We began with a nanobody of 113 residues, set against a bacterial antibiotic biosynthesis monooxygenase.

The target sequence: MHLPDCIIIKPAETMIKLGLLITLEAKPGKEAEVEAFLKSALPLAQNEPDTINWYATKINANTFGIFDTFIDEQGRQAHLKGPIAAALMAKANDLLIKPPLIEPIDLLVSK

The starting nanobody: QVQLQESGGGLVQPGGSLRLSCAASGTISSLLYAGWYRQAPGKERELVASIALYDYIYYAESVEGRFTISRDNVKNTLYLQMNSLKPEDTAMYYCRDSGWNSWGQGTQVTVSS

Residues are numbered sequentially along each chain, not by an antibody scheme. Every structure and every change in binding here was computed, not measured.

The nanobody sat across a helical stretch of the target and the neighboring loop and strand. In CDR1, its Leu32 lay against target Lys81, while Tyr33 hydrogen-bonded to the backbone of target Leu80 and touched Leu80, Met89 and Ile102. In CDR2, Leu53 also met Lys81, and Tyr54 bonded to that lysine's backbone while covering target Ala85, Ala86 and Met89. Binder Tyr56 spanned target Met89, Ala92, Asn93 and Pro99. Binder Tyr58 rested on target Lys98 and Pro99, with framework Leu47 also against the proline. From CDR3, Trp100 reached target Glu73 and Gln77, and Asn101 reached Pro104.

The first step put lysine in place of Ile57, in CDR2, and predicted binding became much weaker. The isoleucine had only grazed target Asn93, yet the variant could not be placed with confidence. So small a contact did not explain the loss, and the starting nanobody remained our working design.

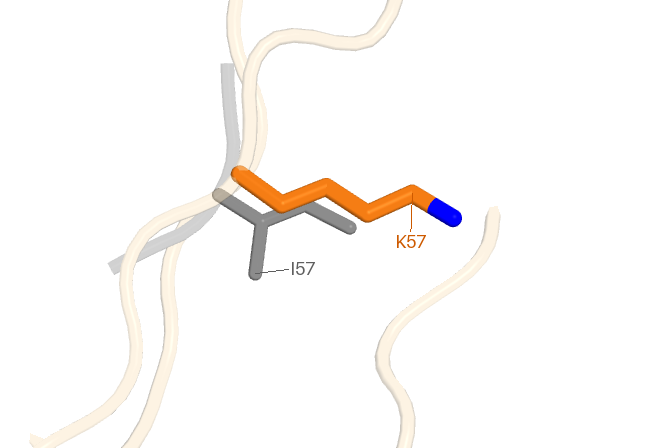
Lysine in place of Ile57, with no target residue near enough to draw; close-ups show the old side chain in gray, the new in orange and target residues in blue. Dashes in these pictures mark polar contacts in a single prediction; only those that persist from model to model count as bonds in the text.

Arginine in place of Tyr58, next door, was expected to hurt badly. The tyrosine had lain against target Lys98 and Pro99, and no reliable pose emerged without it. An aromatic face suits a proline ring, whereas arginine probably brought an unwelcome positive charge near the lysine.

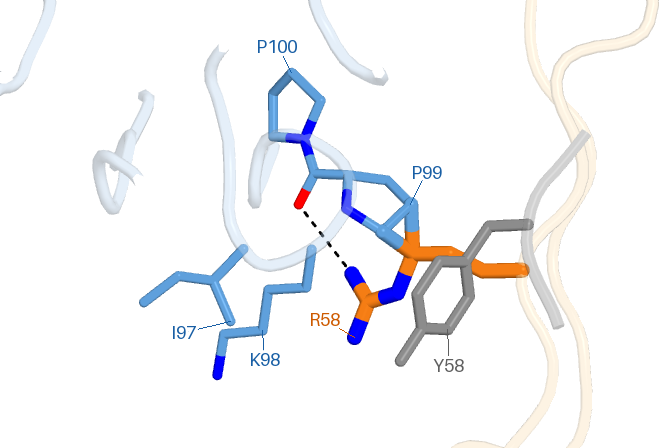
Arginine in place of Tyr58, beside target Ile97, Lys98, Pro99 and Pro100.

Two CDR2 swaps then came together, tryptophan in place of Tyr54 and isoleucine in place of Tyr56. Predicted binding was far weaker. The two tyrosines had covered the target from Lys81 to Pro99, and the variant found no dependable position. One side chain grew and the other lost its ring, so we could not blame either alone.

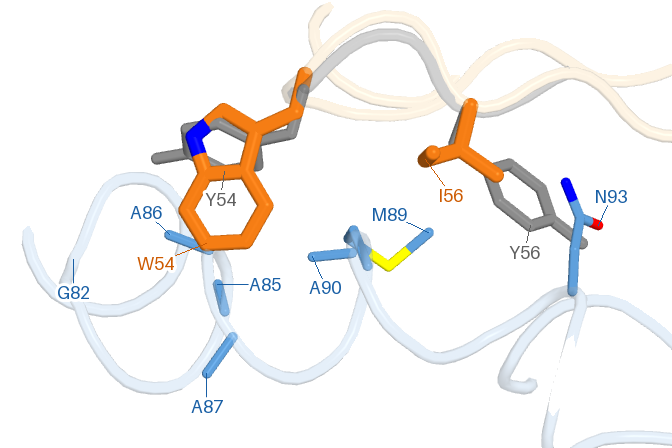
Tryptophan in place of Tyr54 and isoleucine in place of Tyr56, laid onto the earlier pose near target Ala85, Ala86, Met89 and Asn93.

Threonine in place of Ser29, in CDR1, with phenylalanine in place of Tyr58, was expected to hurt. Phenylalanine kept the contacts with target Lys98 and Pro99, while threonine lost the serine's faint touch on Gln77 and Lys81. Binder Tyr54 gave up its hydrogen bond and its hold on target Ala85 and Met89, as binder Leu53 gained Ala85 and Ala86. CDR2 seemed to have shifted, though either swap could have been responsible.

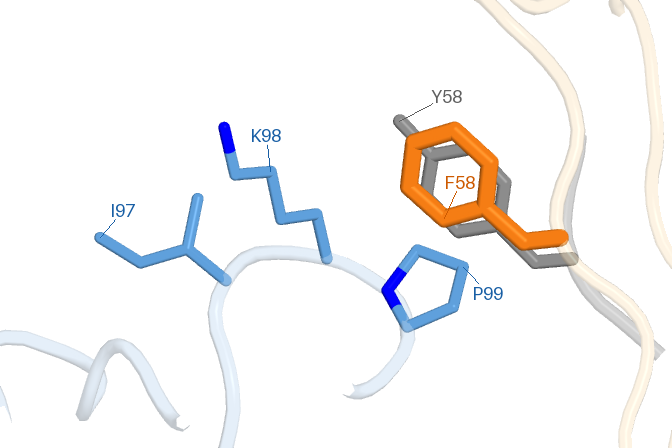
Phenylalanine in place of Tyr58, beside target Ile97, Lys98 and Pro99.

With arginine in place of Tyr33, in CDR1, predicted binding fell sharply. The tyrosine had combined a hydrogen bond to the target's Leu80 backbone with nonpolar contact to Leu80, Met89 and Ile102. The arginine variant had no convincing pose, plausibly because this greasy patch was a poor home for a charge.

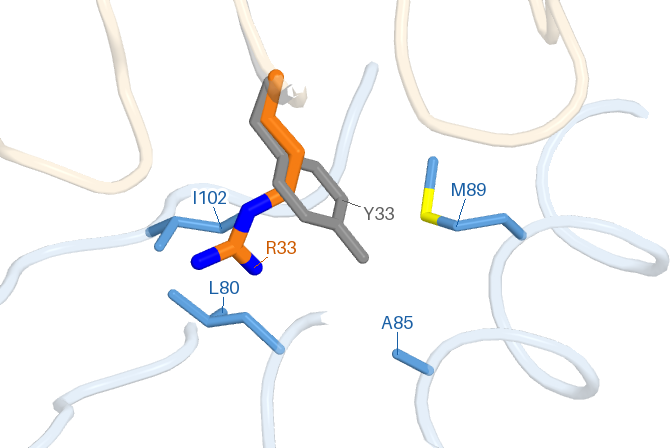
Arginine in place of Tyr33, laid onto the earlier pose among target Leu80, Ala85, Met89 and Ile102.

Serine in place of Asp55, in CDR2, was expected to help. Neither side chain held a steady contact, but the neighbors rearranged. Binder Ala52 gained target Met89, and binder Leu53 moved from Lys81 to Ala85 and Met89, while binder Tyr54 lost Ala85 and its bond to the Lys81 backbone. The benefit was presumably indirect, perhaps from a loop that settled better around the methionine. This became the working design.

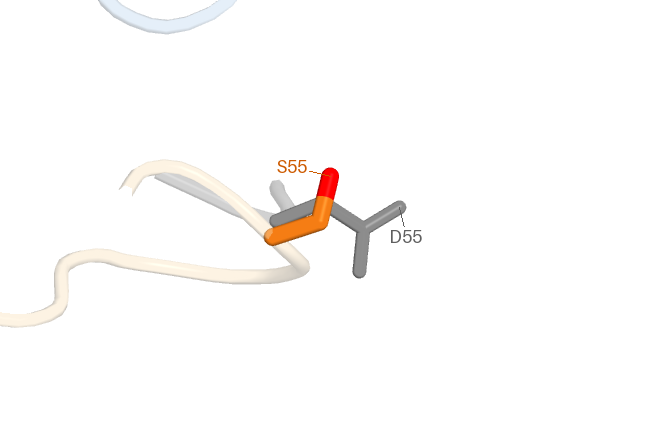
Serine in place of Asp55, with no target residue close enough to draw.

Next came tryptophan in place of Tyr56, and predicted binding was much weaker. The larger ring kept the contacts with target Met89, Ala92, Asn93 and Pro99, and even added a hydrogen bond to Asn93. The contacts did not account for the result, a reminder that an extra hydrogen bond need not mean a better fit.

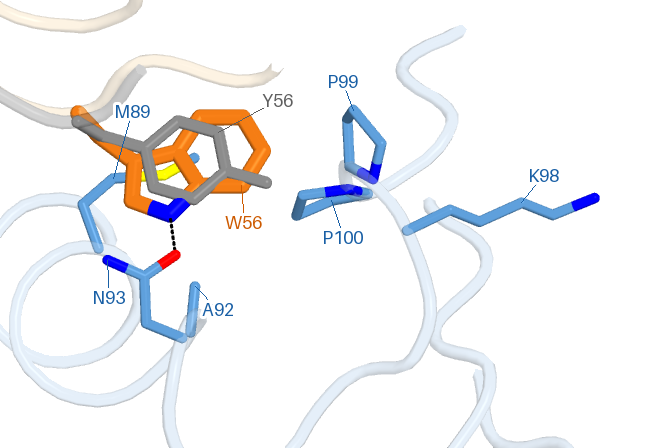
Tryptophan in place of Tyr56, with target Met89, Ala92, Asn93 and Pro99 around it.

In CDR3, valine in place of Gly99 was expected to hurt. In the working design, the glycine's backbone hydrogen-bonded to target Gln77. Valine touched target Leu80 instead, and binder Trp100 lost Gln77 as well. A branched side chain may have denied the loop a shape or a close approach that glycine allowed.

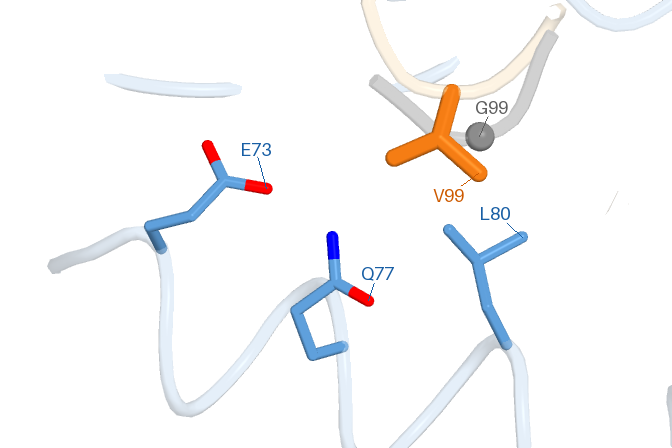
Valine in place of Gly99, near target Glu73, Gln77 and Leu80.

Tyrosine in place of Leu53, together with tryptophan in place of Tyr56, left predicted binding far weaker. The new CDR2 tyrosine traded target Ala85 for Lys81 and Ala86, kept Met89 and bonded to the Lys81 backbone. The tryptophan again bonded to target Asn93, but exchanged Met89 for Lys98. Since it had already fared badly alone, this step said little about position 53.

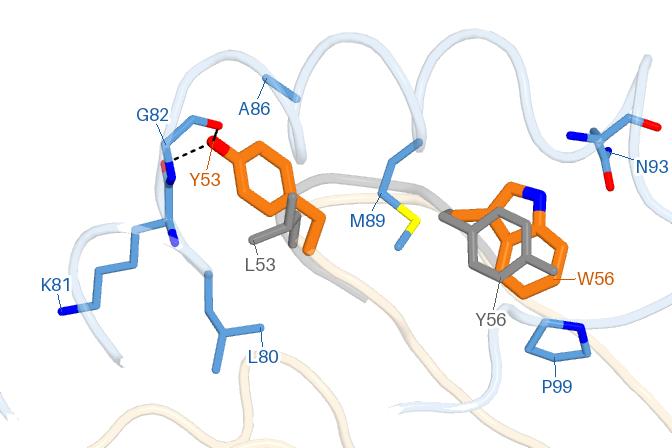
Tyrosine in place of Leu53 and tryptophan in place of Tyr56, near target Lys81, Ala86, Met89, Asn93 and Pro99.

Isoleucine in place of Asn101, in CDR3, was expected to hurt severely. The asparagine had rested on target Pro104, and the variant's placement became uncertain. A nonpolar side chain might seem a natural partner for proline, so that contact offered no explanation.

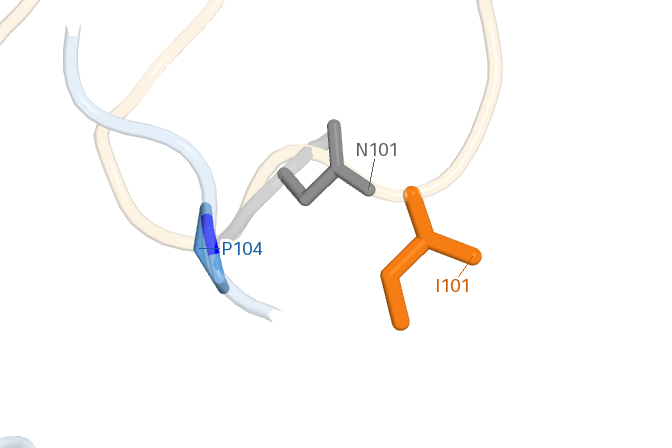
Isoleucine in place of Asn101, laid onto the earlier pose beside target Pro104.

We then had aspartate in place of Ile28, in CDR1, and tyrosine in place of Trp100, in CDR3. Predicted binding was stronger. Tyrosine kept the contacts with target Glu73 and Gln77, and its smaller, hydroxyl-bearing ring may have suited those polar helix residues. Position 28 had no steady contact before or after at this stage. Neither swap could take the credit alone, and both entered the working design.

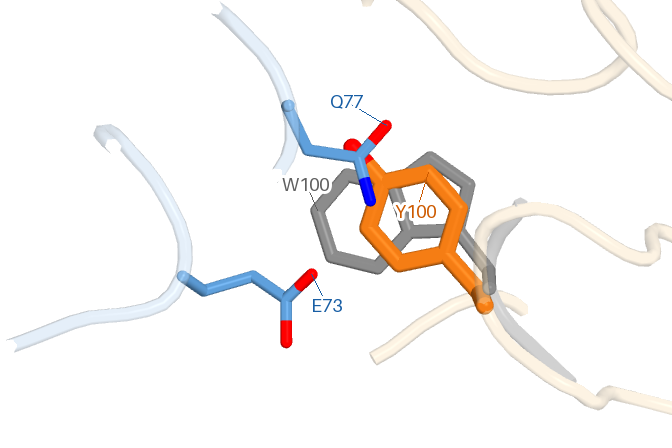
Tyrosine in place of Trp100, against target Glu73 and Gln77.

Lysine in place of Ser50, in CDR2, made predicted binding much weaker. The serine had just brushed target Pro99, and the lysine variant had no trustworthy pose. There may have been too little room for a long, charged side chain so near the proline.

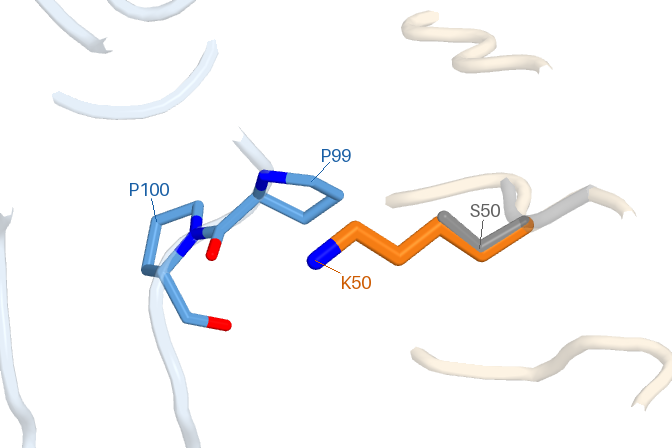
Lysine in place of Ser50, laid onto the earlier pose near target Pro99 and Pro100.

Arginine in place of Tyr58 returned, now in the updated working design, and was again expected to hurt greatly. Here the tyrosine had touched only target Pro99, yet replacing it still left the pose unresolved. That supported the inference that this spot preferred an uncharged ring.

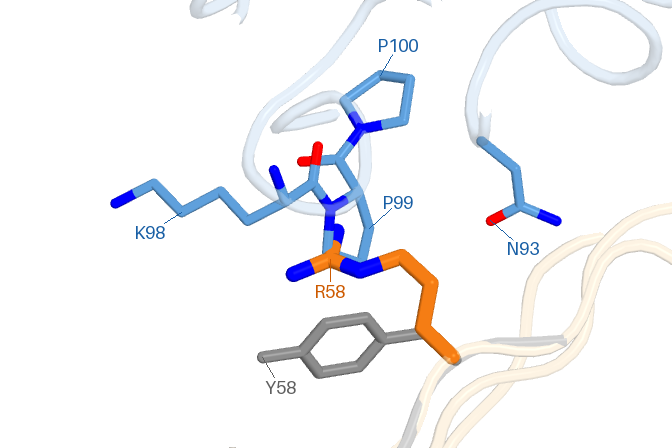
Arginine in place of Tyr58, laid onto the earlier pose near target Asn93, Lys98, Pro99 and Pro100.

With alanine in place of Tyr56, predicted binding was weaker. Of the tyrosine's broad footprint, only a glancing touch on target Met89 survived, and binder Leu53 lost Met89 too. Binder Tyr54 gained target Ala86, and binder Arg96 bonded to the target's Ile102 backbone, but these evidently did not compensate. With both larger and smaller replacements faring worse, tyrosine seemed well matched to this site.

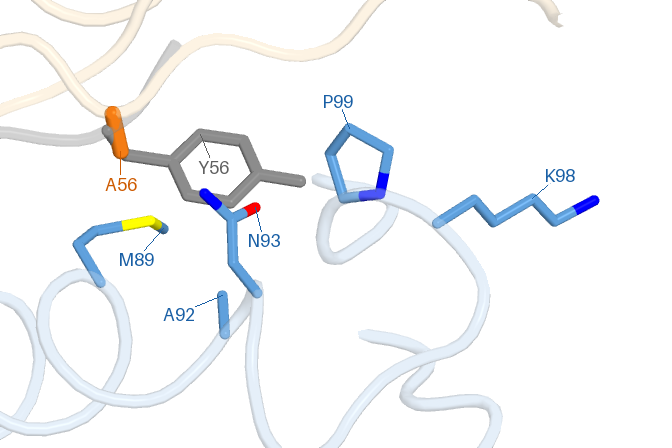
Alanine in place of Tyr56, facing target Met89, Ala92, Asn93 and Pro99.

Tyrosine in place of Ala52, in CDR2, was expected to help. Alanine had reached only target Met89, while the ring extended to Pro99, Pro100 and Ile102 as well. It appeared to fill a nonpolar space between the target's helix, loop and strand. Binder Tyr33 ceded its contact with Met89, and binder Tyr58 regained target Lys98. We carried this swap forward.

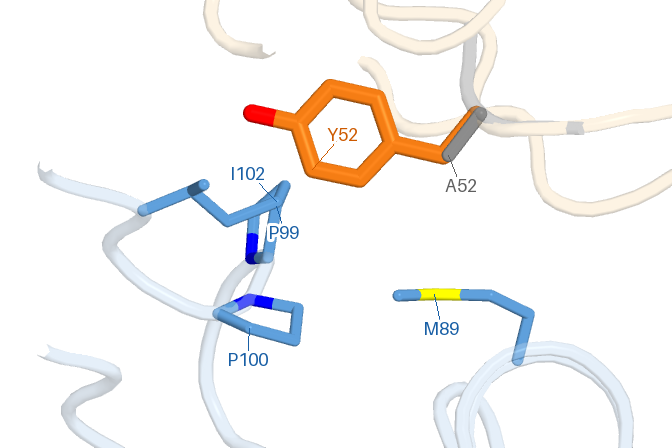
Tyrosine in place of Ala52, among target Met89, Pro99, Pro100 and Ile102.

Valine in place of Arg96 and valine in place of Asn101, both in CDR3, gave weaker predicted binding. Position 96 lost its marginal touch on target Ile102, position 101 kept Pro104, and binder Tyr52 gained a hydrogen bond to the target's Pro100 backbone. These modest changes explained little. As with isoleucine earlier, branching at 101 may have suited the loop poorly, but the lost arginine could also have mattered.

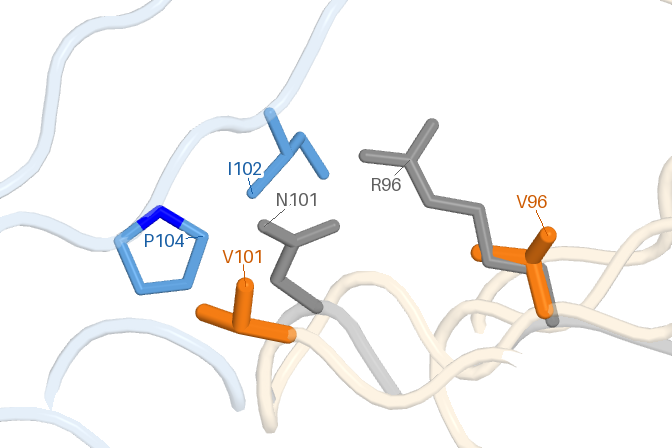
Valine in place of both Arg96 and Asn101, near target Ile102 and Pro104.

Methionine in place of Tyr33, with arginine in place of Tyr52, was expected to hurt heavily. These CDR1 and CDR2 rings had together covered target Leu80, Met89, Pro99, Pro100 and Ile102, and no credible pose remained. Methionine could not offer the hydroxyl's hydrogen bond, and arginine put a charge in a nonpolar patch. Either might have been enough.

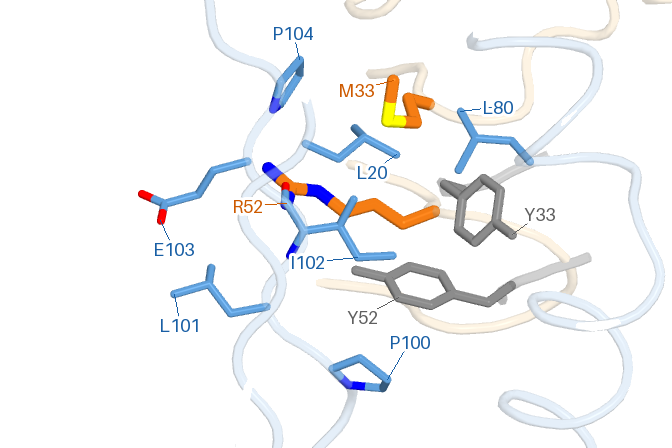
Methionine in place of Tyr33 and arginine in place of Tyr52, laid onto the earlier pose near target Leu80, Pro100 and Ile102.

The best design therefore carried aspartate in place of Ile28, tyrosine in place of Ala52, serine in place of Asp55 and tyrosine in place of Trp100. Its predicted binding was far stronger than at the start. In its confidently modelled interface, binder Asp28 formed a salt bridge with target Lys81, a contact not steadily present when that swap arrived.

Its sequence was: QVQLQESGGGLVQPGGSLRLSCAASGTDSSLLYAGWYRQAPGKERELVASIYLYSYIYYAESVEGRFTISRDNVKNTLYLQMNSLKPEDTAMYYCRDSGYNSWGQGTQVTVSS

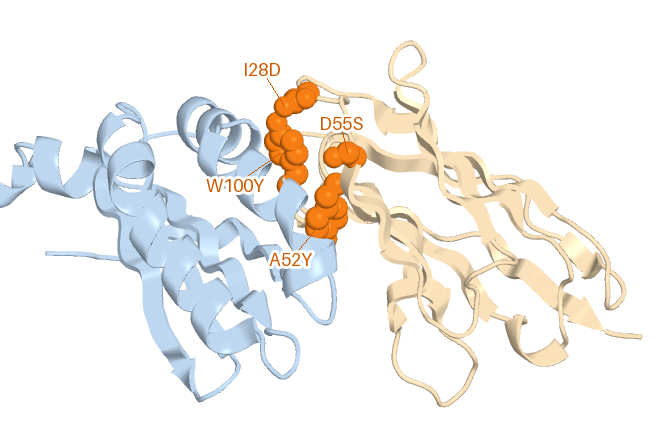
The whole final complex, with the target in pale blue, the binder in pale orange and the side chains that differ from the start as orange spheres.

So what did this target want? The predictions favored binder tyrosines at 33, 52, 56 and 58, spread over the largely nonpolar surface around target Leu80, Met89, Pro99 and Ile102, with Tyr33 also bonding to the backbone. Binder Leu32, Leu47 and Leu53 supplied further nonpolar contact. Around that core, the predictions favored serine at 55, a small residue at 50, glycine at 99 and asparagine at 101. They also favored, as a pair, aspartate at 28 near target Lys81 and tyrosine at 100 against Glu73 and Gln77.

They argued against tryptophan or alanine at binder position 56, and against branched nonpolar side chains at 99 and 101. Above all, they argued against new positive side chains in or beside the core: every variant with lysine or arginine at 33, 50, 52, 57 or 58 was predicted to bind far more weakly.